# Editing a minibinder against a Thermus excisionase-family protein

The binder covers a surface where helices lie beside an arginine-rich stretch of strand and loop. That surface belongs to the target, an excisionase-family DNA-binding protein from Thermus, possibly just one domain of it.

Target sequence: MPLPDKPLFTVKEAAEYLGIPQAQVYQLCRSLVWPRLASVRLGRRIYIPRQAIERWLEEVANQNAQGANLGVRYGRSALER

Starting binder, a helical design of 91 residues: SVKEQIAALGPEVSAVLKRFIKAYGEGDPEALRLEDEVLDILVELVKLNSSFHRMFDRFMDLVQGEKSPASVAELERFAEDLERFIRRLLQ

The two are predicted to dock like this:
């Protein structure tokens, strides 16, 4: 499905598009580890640029195409030991 | 255990949330840092029990919306509801 035609998205809108919970979108924006979802803060509001969403999807897809399981888990993961 | 981890985070999130609500209502710029601290703890709680997704969404909606006396009152009620929710999970 195409992303709506606008340059900036809220955490809620990005979550709806990506099909993941808002908490996970927020965590990806805050993450210091790759793949990170780039964001901007305008006052107290968090926005995710369209390009950030598209690039994040490309990075995730590339990792899956290399045959490796994506190591991003929403609980304790084996990579965080 | 998961319950022990939730029990440890409960007092922490409650304390930070009280400081956030005070700063938020007063227009103190510290509110931005405290908001992120609350959100980070809520993410940890979501990882431990998925029922916290609704609490995360409610808090995010409140802080991303327009600030008003009503939003301060809603945040105060959110803090009370979150404390009650955690207590019920730990029973």
């Amino acid at each position: 499905m195409p992303l709506p035609d606008k340059p900036l998205f809220t955490v809620k809108e990005a979550a709806e598009y990506l099909g993941i919970p808002q908490a996970q979108v927020y965590q990806l924006c805050r993450s210091l580890v790759w793949p990170r979802l780039a964001s901007v803060r305008l006052g107290r509001r968090i926005y995710i640029p369209r390009q950030a969403i598209e690039r994040w999807l490309e990075e995730v897809a590339n990792q899956n195409a290399q045959g490796a399981n994506l190591g991003v888990r929403y609980g304790r993961s084996a990579l965080e030991r | 255990s998961v319950k022990e981890q939730i029990a440890a985070l409960g007092p922490e999130v409650s304390a930070v949330l009280k400081r956030f609500i005070k700063a938020y209502g007063e227009g103190d710029p510290e509110a931005l840092r405290l908001e992120d601290e609350v959100l980070d703890i809520l993410v940890e709680l979501v990882k431990l029990n998925s029922s916290f997704h609704r609490m995360f969404d409610r808090f995010m909606d409140l802080v991303q919306g327009e600030k008003s006396p009503a939003s301060v009152a809603e945040l105060e009620r959110f803090a009370e509801d979150l404390e009650r929710f955690i207590r019920r999970l730990l029973q």

All structures and binding outcomes here are computed rather than measured. Each mutant is built on, and compared with, the incumbent, the best design so far.

## 1. V43H

Binder V43, in helix 2, rests against target Y26 and Q27. Does V43H make a stronger binder, a weaker one, or no difference?

A weaker one, by prediction. Histidine touches target A23 and Q27 but leaves Y26, and binder G65 loses its backbone hydrogen bond to target R44. Compact, nonpolar valine probably fits the tyrosine better.

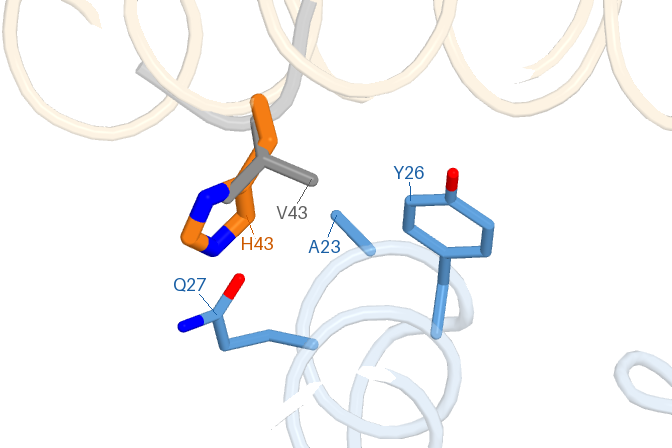
V43H beside target A23, Y26 and Q27, with the old side chain gray, the new one orange and target residues blue. These views use one predicted model apiece and draw its polar contacts as dashes; only those that persist from model to model count as bonds in the text.

## 2. K47Q

Binder K47, in helix 2, lies against target Y74. What's the verdict on K47Q?

Indifferent: predicted binding hardly moves. Glutamine keeps the contact and adds a hydrogen bond to the Y74 backbone, which may merely replace one to water.

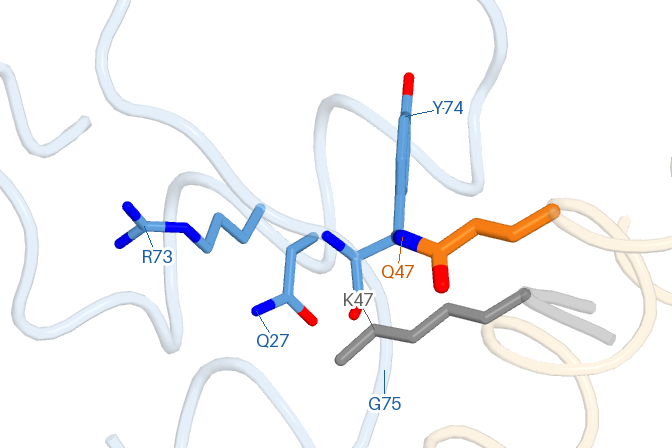
K47Q with target Q27, R73, Y74 and G75.

## 3. H53N

Binder H53, in helix 3, leans on target P21. What does H53N mean for binding?

Predicted binding is enhanced, and the edit is carried forward. Asparagine only grazes target P21 and A23, while binder Y24 now meets target R44. A smaller side chain may let the binder settle better.

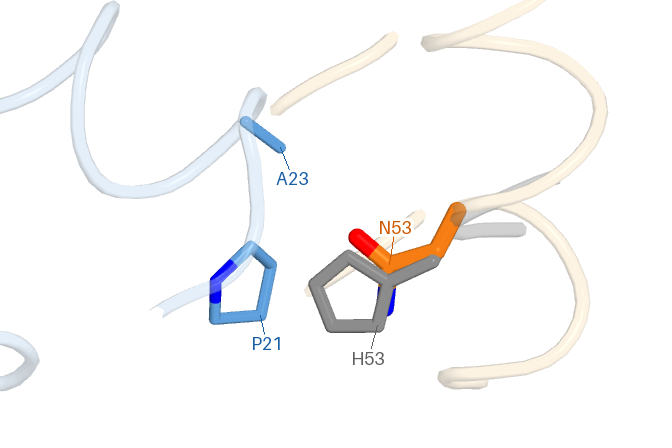
H53N near target P21 and A23.

## 4. K47N

Binder K47 still rests on target Y74. Is the K47N mutant stronger, weaker or unchanged?

Essentially unchanged in predicted binding. Asparagine leaves Y74 and just brushes target Q27, and binder Q64 loses its hydrogen bond to the target R44 backbone. Neither lost contact seems essential.

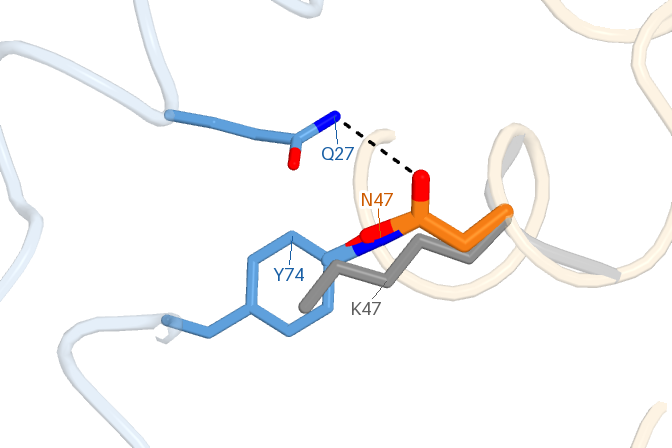
K47N with target Q27 and Y74, the old binder overlaid on the new pose.

## 5. D57M

Binder D57, in helix 3, sits against target Q22. How is D57M judged?

Very unfavorably: predicted binding is far weaker. The mutant cannot be placed on the target with confidence, so contacts offer no explanation. A short polar side chain may suit the glutamine better.

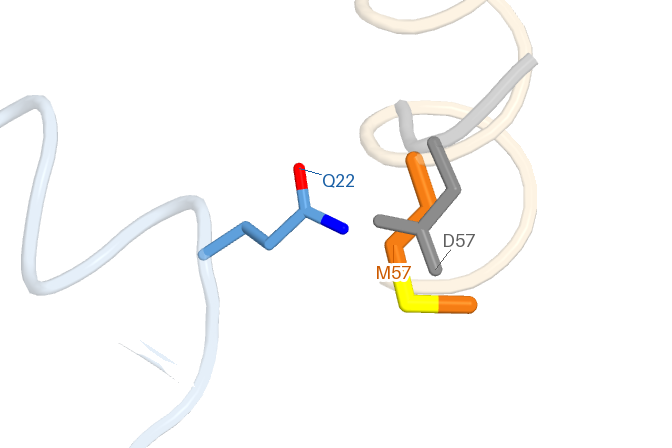
D57M with target Q22.

## 6. Y24D/V43D

Binder Y24, in helix 1, contacts target R44, while binder V43 contacts target Y26 and Q27. What follows from Y24D/V43D?

Greatly reduced binding is predicted. Binder D24 has no lasting contact, and D43 only skims target A23 and Q27. Hydrogen bonds from binder D36 to target Y26 and from the binder V63 backbone to target R44 disappear. Lost packing is a likely cause, but neither edit can be singled out.

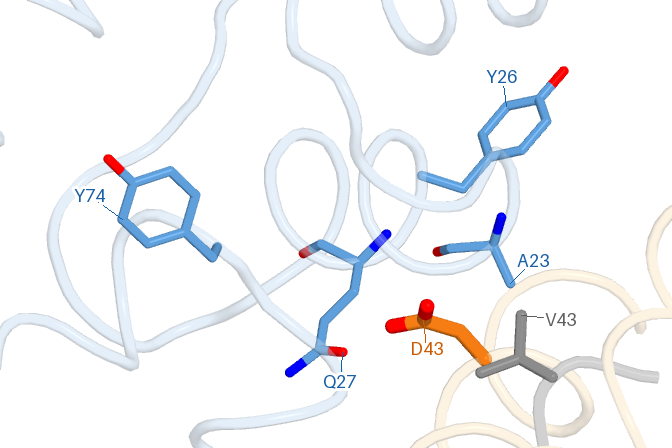
V43D among target A23, Y26, Q27 and Y74.

## 7. K67P

Binder K67, in the loop after helix 3, scarcely reaches target R44. Does K67P strengthen binding, weaken it, or neither?

Neither, the prediction says. Proline makes similarly faint contact, though binder Q64 loses its bond to the R44 backbone. The loop apparently tolerates a stiffer residue.

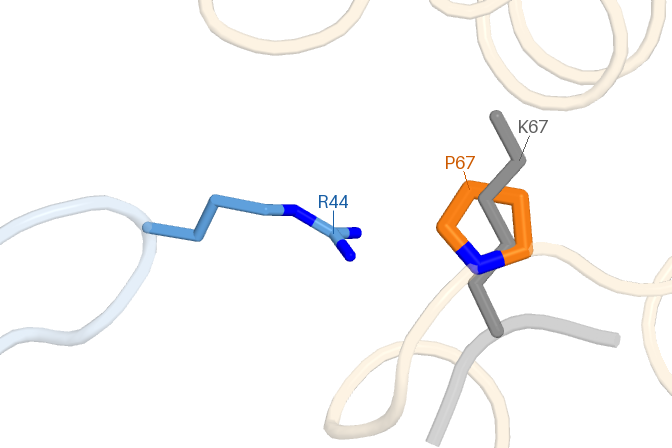
K67P near target R44, the old binder overlaid on the new pose.

## 8. F56M

Binder F56, in helix 3, spans target Q22, A23 and Y26. What's the verdict on F56M?

Unfavorable: computed binding is much weaker. Methionine keeps A23 and Y26 but gives up Q22, which binder M60 now touches. Binder Q64 also loses its bond to the target R44 backbone. A flexible chain probably substitutes poorly for a flat, rigid ring.

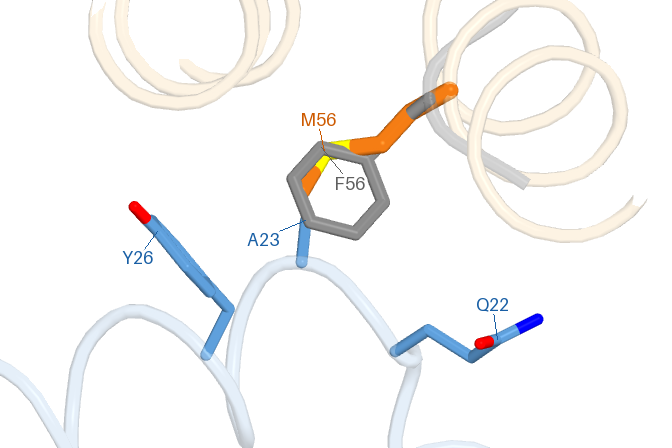
F56M with target Q22, A23 and Y26.

## 9. L39V

Binder L39, in helix 2, presses against target Y26. What is the consequence of L39V?

Sharply reduced predicted binding. Valine still touches Y26, but binder D36 loses its hydrogen bond to that tyrosine, and binder Q64 its bond to the target R44 backbone. Leucine's longer reach may hold the tyrosine in position, and valine is also less suited to helices.

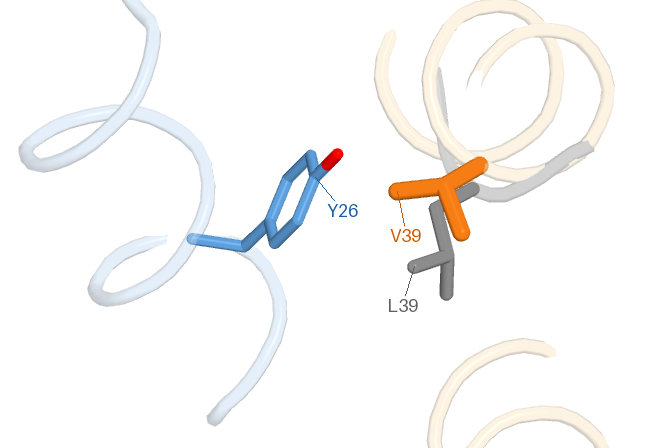
L39V beside target Y26.

## 10. K47N/E74Q

Binder K47 touches target Y74, while binder E74, in helix 4, has no stable target contact. Where does K47N/E74Q fall: stronger, weaker or no change?

No real change is predicted. Binder N47 grazes target Q27 and binder Q74 stays unengaged. Since K47N alone is also neutral, E74Q appears to matter little.

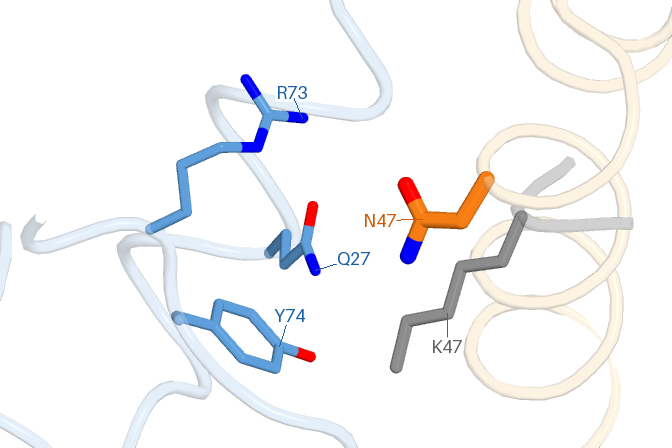
K47N with target Q27, R73 and Y74.

## 11. V46Y

Binder V46, in helix 2, nestles against target A23. How does V46Y fare?

Unfavorably, with weaker predicted binding. Tyrosine reaches target P21 as well as A23, and binder D57 gains a hydrogen bond to target Q22. However, binder D36 loses its bond to target Y26, and binder V63 and Q64 lose theirs to target R44. The bulky ring may nudge the binder out of position.

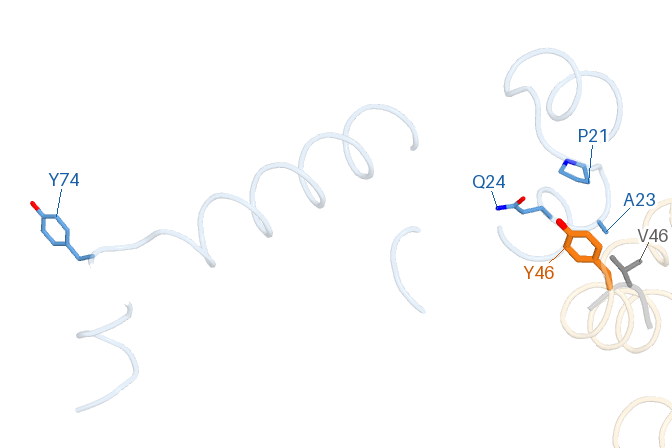
V46Y among target P21, A23, Q24 and Y74.

## 12. F56V

The ring of binder F56 covers target Q22, A23 and Y26. What does F56V do to binding?

It reduces predicted binding. Valine reaches only A23. Among other shifts, binder Y24 and V63 lose contacts with target R44, while binder E35 gains a salt bridge to target R45. The missing ring is again the likely cause. Size alone is not enough, since the larger methionine fares worse still.

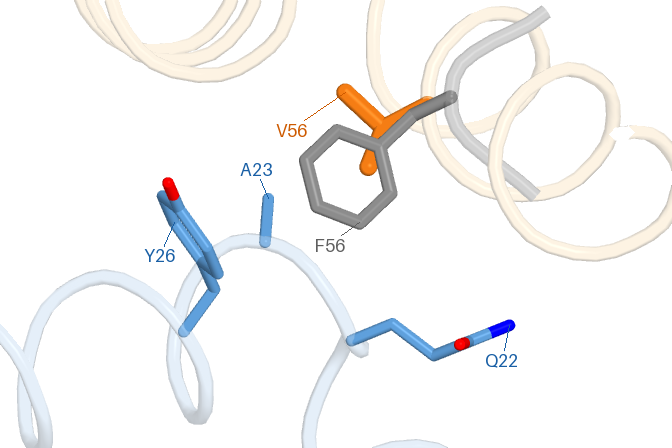
F56V with target Q22, A23 and Y26.

## 13. L62I/E66T

Binder L62, in helix 3, makes no consistent target contact, and binder E66, in the following loop, brushes target R45. Is L62I/E66T stronger, weaker or the same?

Stronger, as modelled, and both edits join the incumbent. Neither new residue engages the target more, but binder Q64 now rests on target I46, and binder G65 gains a backbone hydrogen bond to target R45. The loop may sit better, though which edit is responsible is unknown.

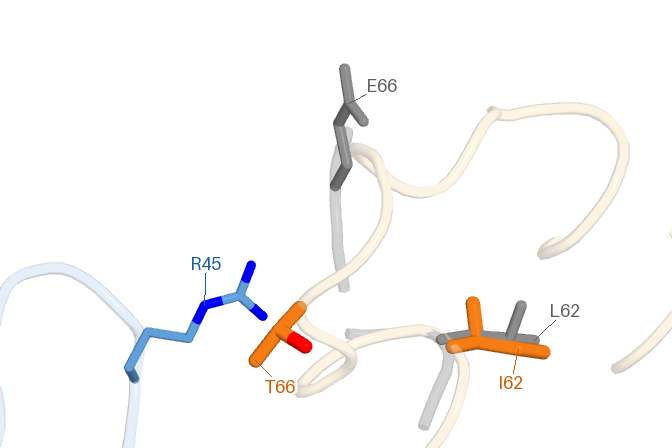
E66T and L62I with target R45, the old binder overlaid on the new pose.

## 14. V63Q

Binder V63, in helix 3, hydrogen-bonds through its backbone to target R44. What's the verdict on V63Q?

Indifferent, with no real change in expected binding. The bond persists, presumably because it does not involve the side chain.

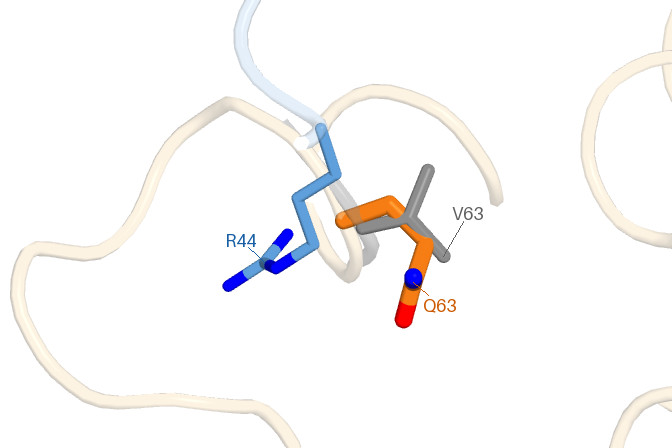
V63Q beside target R44.

## 15. E35Q

Binder E35, in helix 2, makes only glancing contact with target R44. What comes of E35Q?

Enhanced binding is predicted, and this mutant becomes the incumbent. Glutamine hydrogen-bonds to the R44 backbone, and binder Q64 settles against target R45. Unlike charged glutamate, an amide can donate a hydrogen bond, which may explain why removing a negative charge helps even beside arginines.

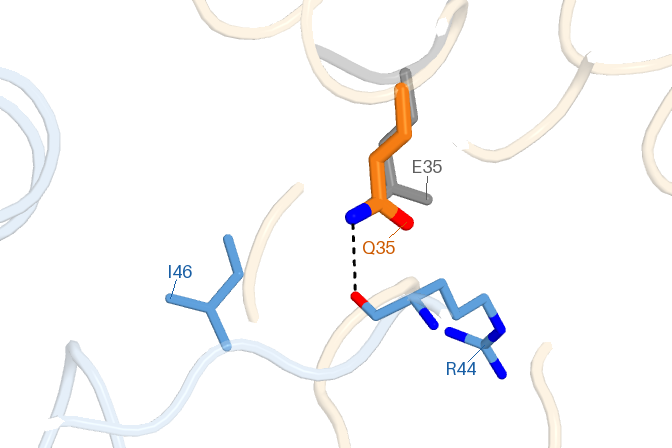
E35Q with target R44 and I46.

## 16. K47N

In this incumbent, binder K47 only skims target Q27. Does K47N give a stronger binder, a weaker one, or no change?

No appreciable change is predicted, so the edit is not kept. Asparagine is equally peripheral, and a new hydrogen bond between binder D40 and target Y26 brings no evident benefit.

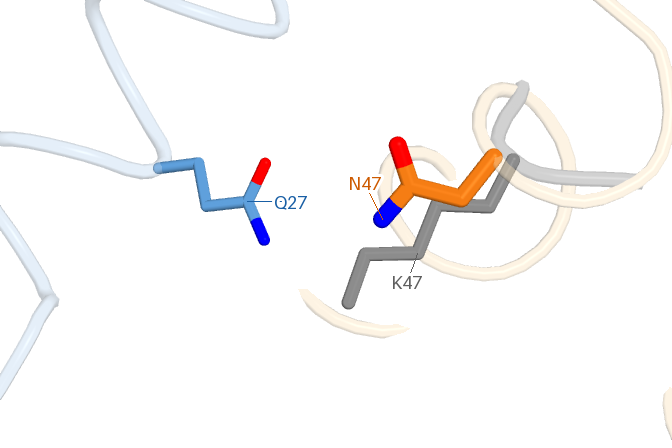
K47N near target Q27.

## Which design comes out best?

The best carries E35Q/H53N/L62I/E66T. It is predicted to bind far better than the start, and its interface is modelled with confidence.

Final sequence: SVKEQIAALGPEVSAVLKRFIKAYGEGDPEALRLQDEVLDILVELVKLNSSFNRMFDRFMDIVQGTKSPASVAELERFAEDLERFIRRLLQ

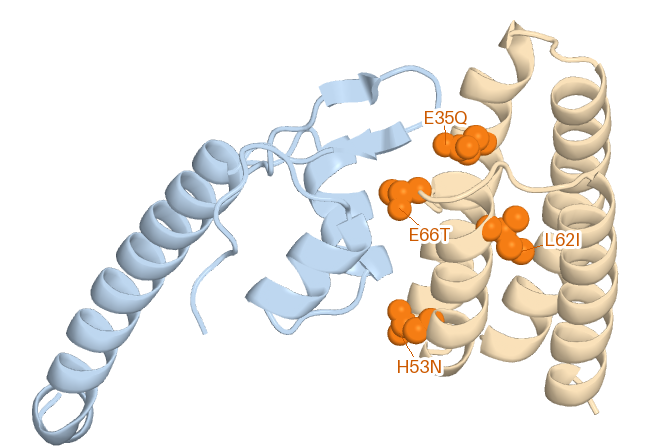
The final complex, with the target pale blue, the binder pale orange and side chains that differ from the start as orange spheres.

## What does this target want from a binder?

The predictions favor a fitted nonpolar patch over target A23 and Y26: an aromatic ring at binder position 56, leucine at 39, and compact valines at 43 and 46. Aspartates border it. Binder D57 hydrogen-bonds to target Q22, while salt bridges join binder D36 to target R30 and R41, binder D40 to target R30, and binder D61 to target K12, although no edit tests these bridges directly.

Along target R44 to I46, the predictions favor hydrogen bonds involving backbone atoms, supplied by binder glutamines 35 and 64 and the main chain from 63 to 65. They also favor a small asparagine at binder position 53, and I62 paired with T66. Binder positions 47, 63 and 67 tolerate the replacements tried.

The predictions argue against removing the binder's ring at 56, shortening 39, putting histidine at 43, crowding 46 with tyrosine, or placing methionine at 57.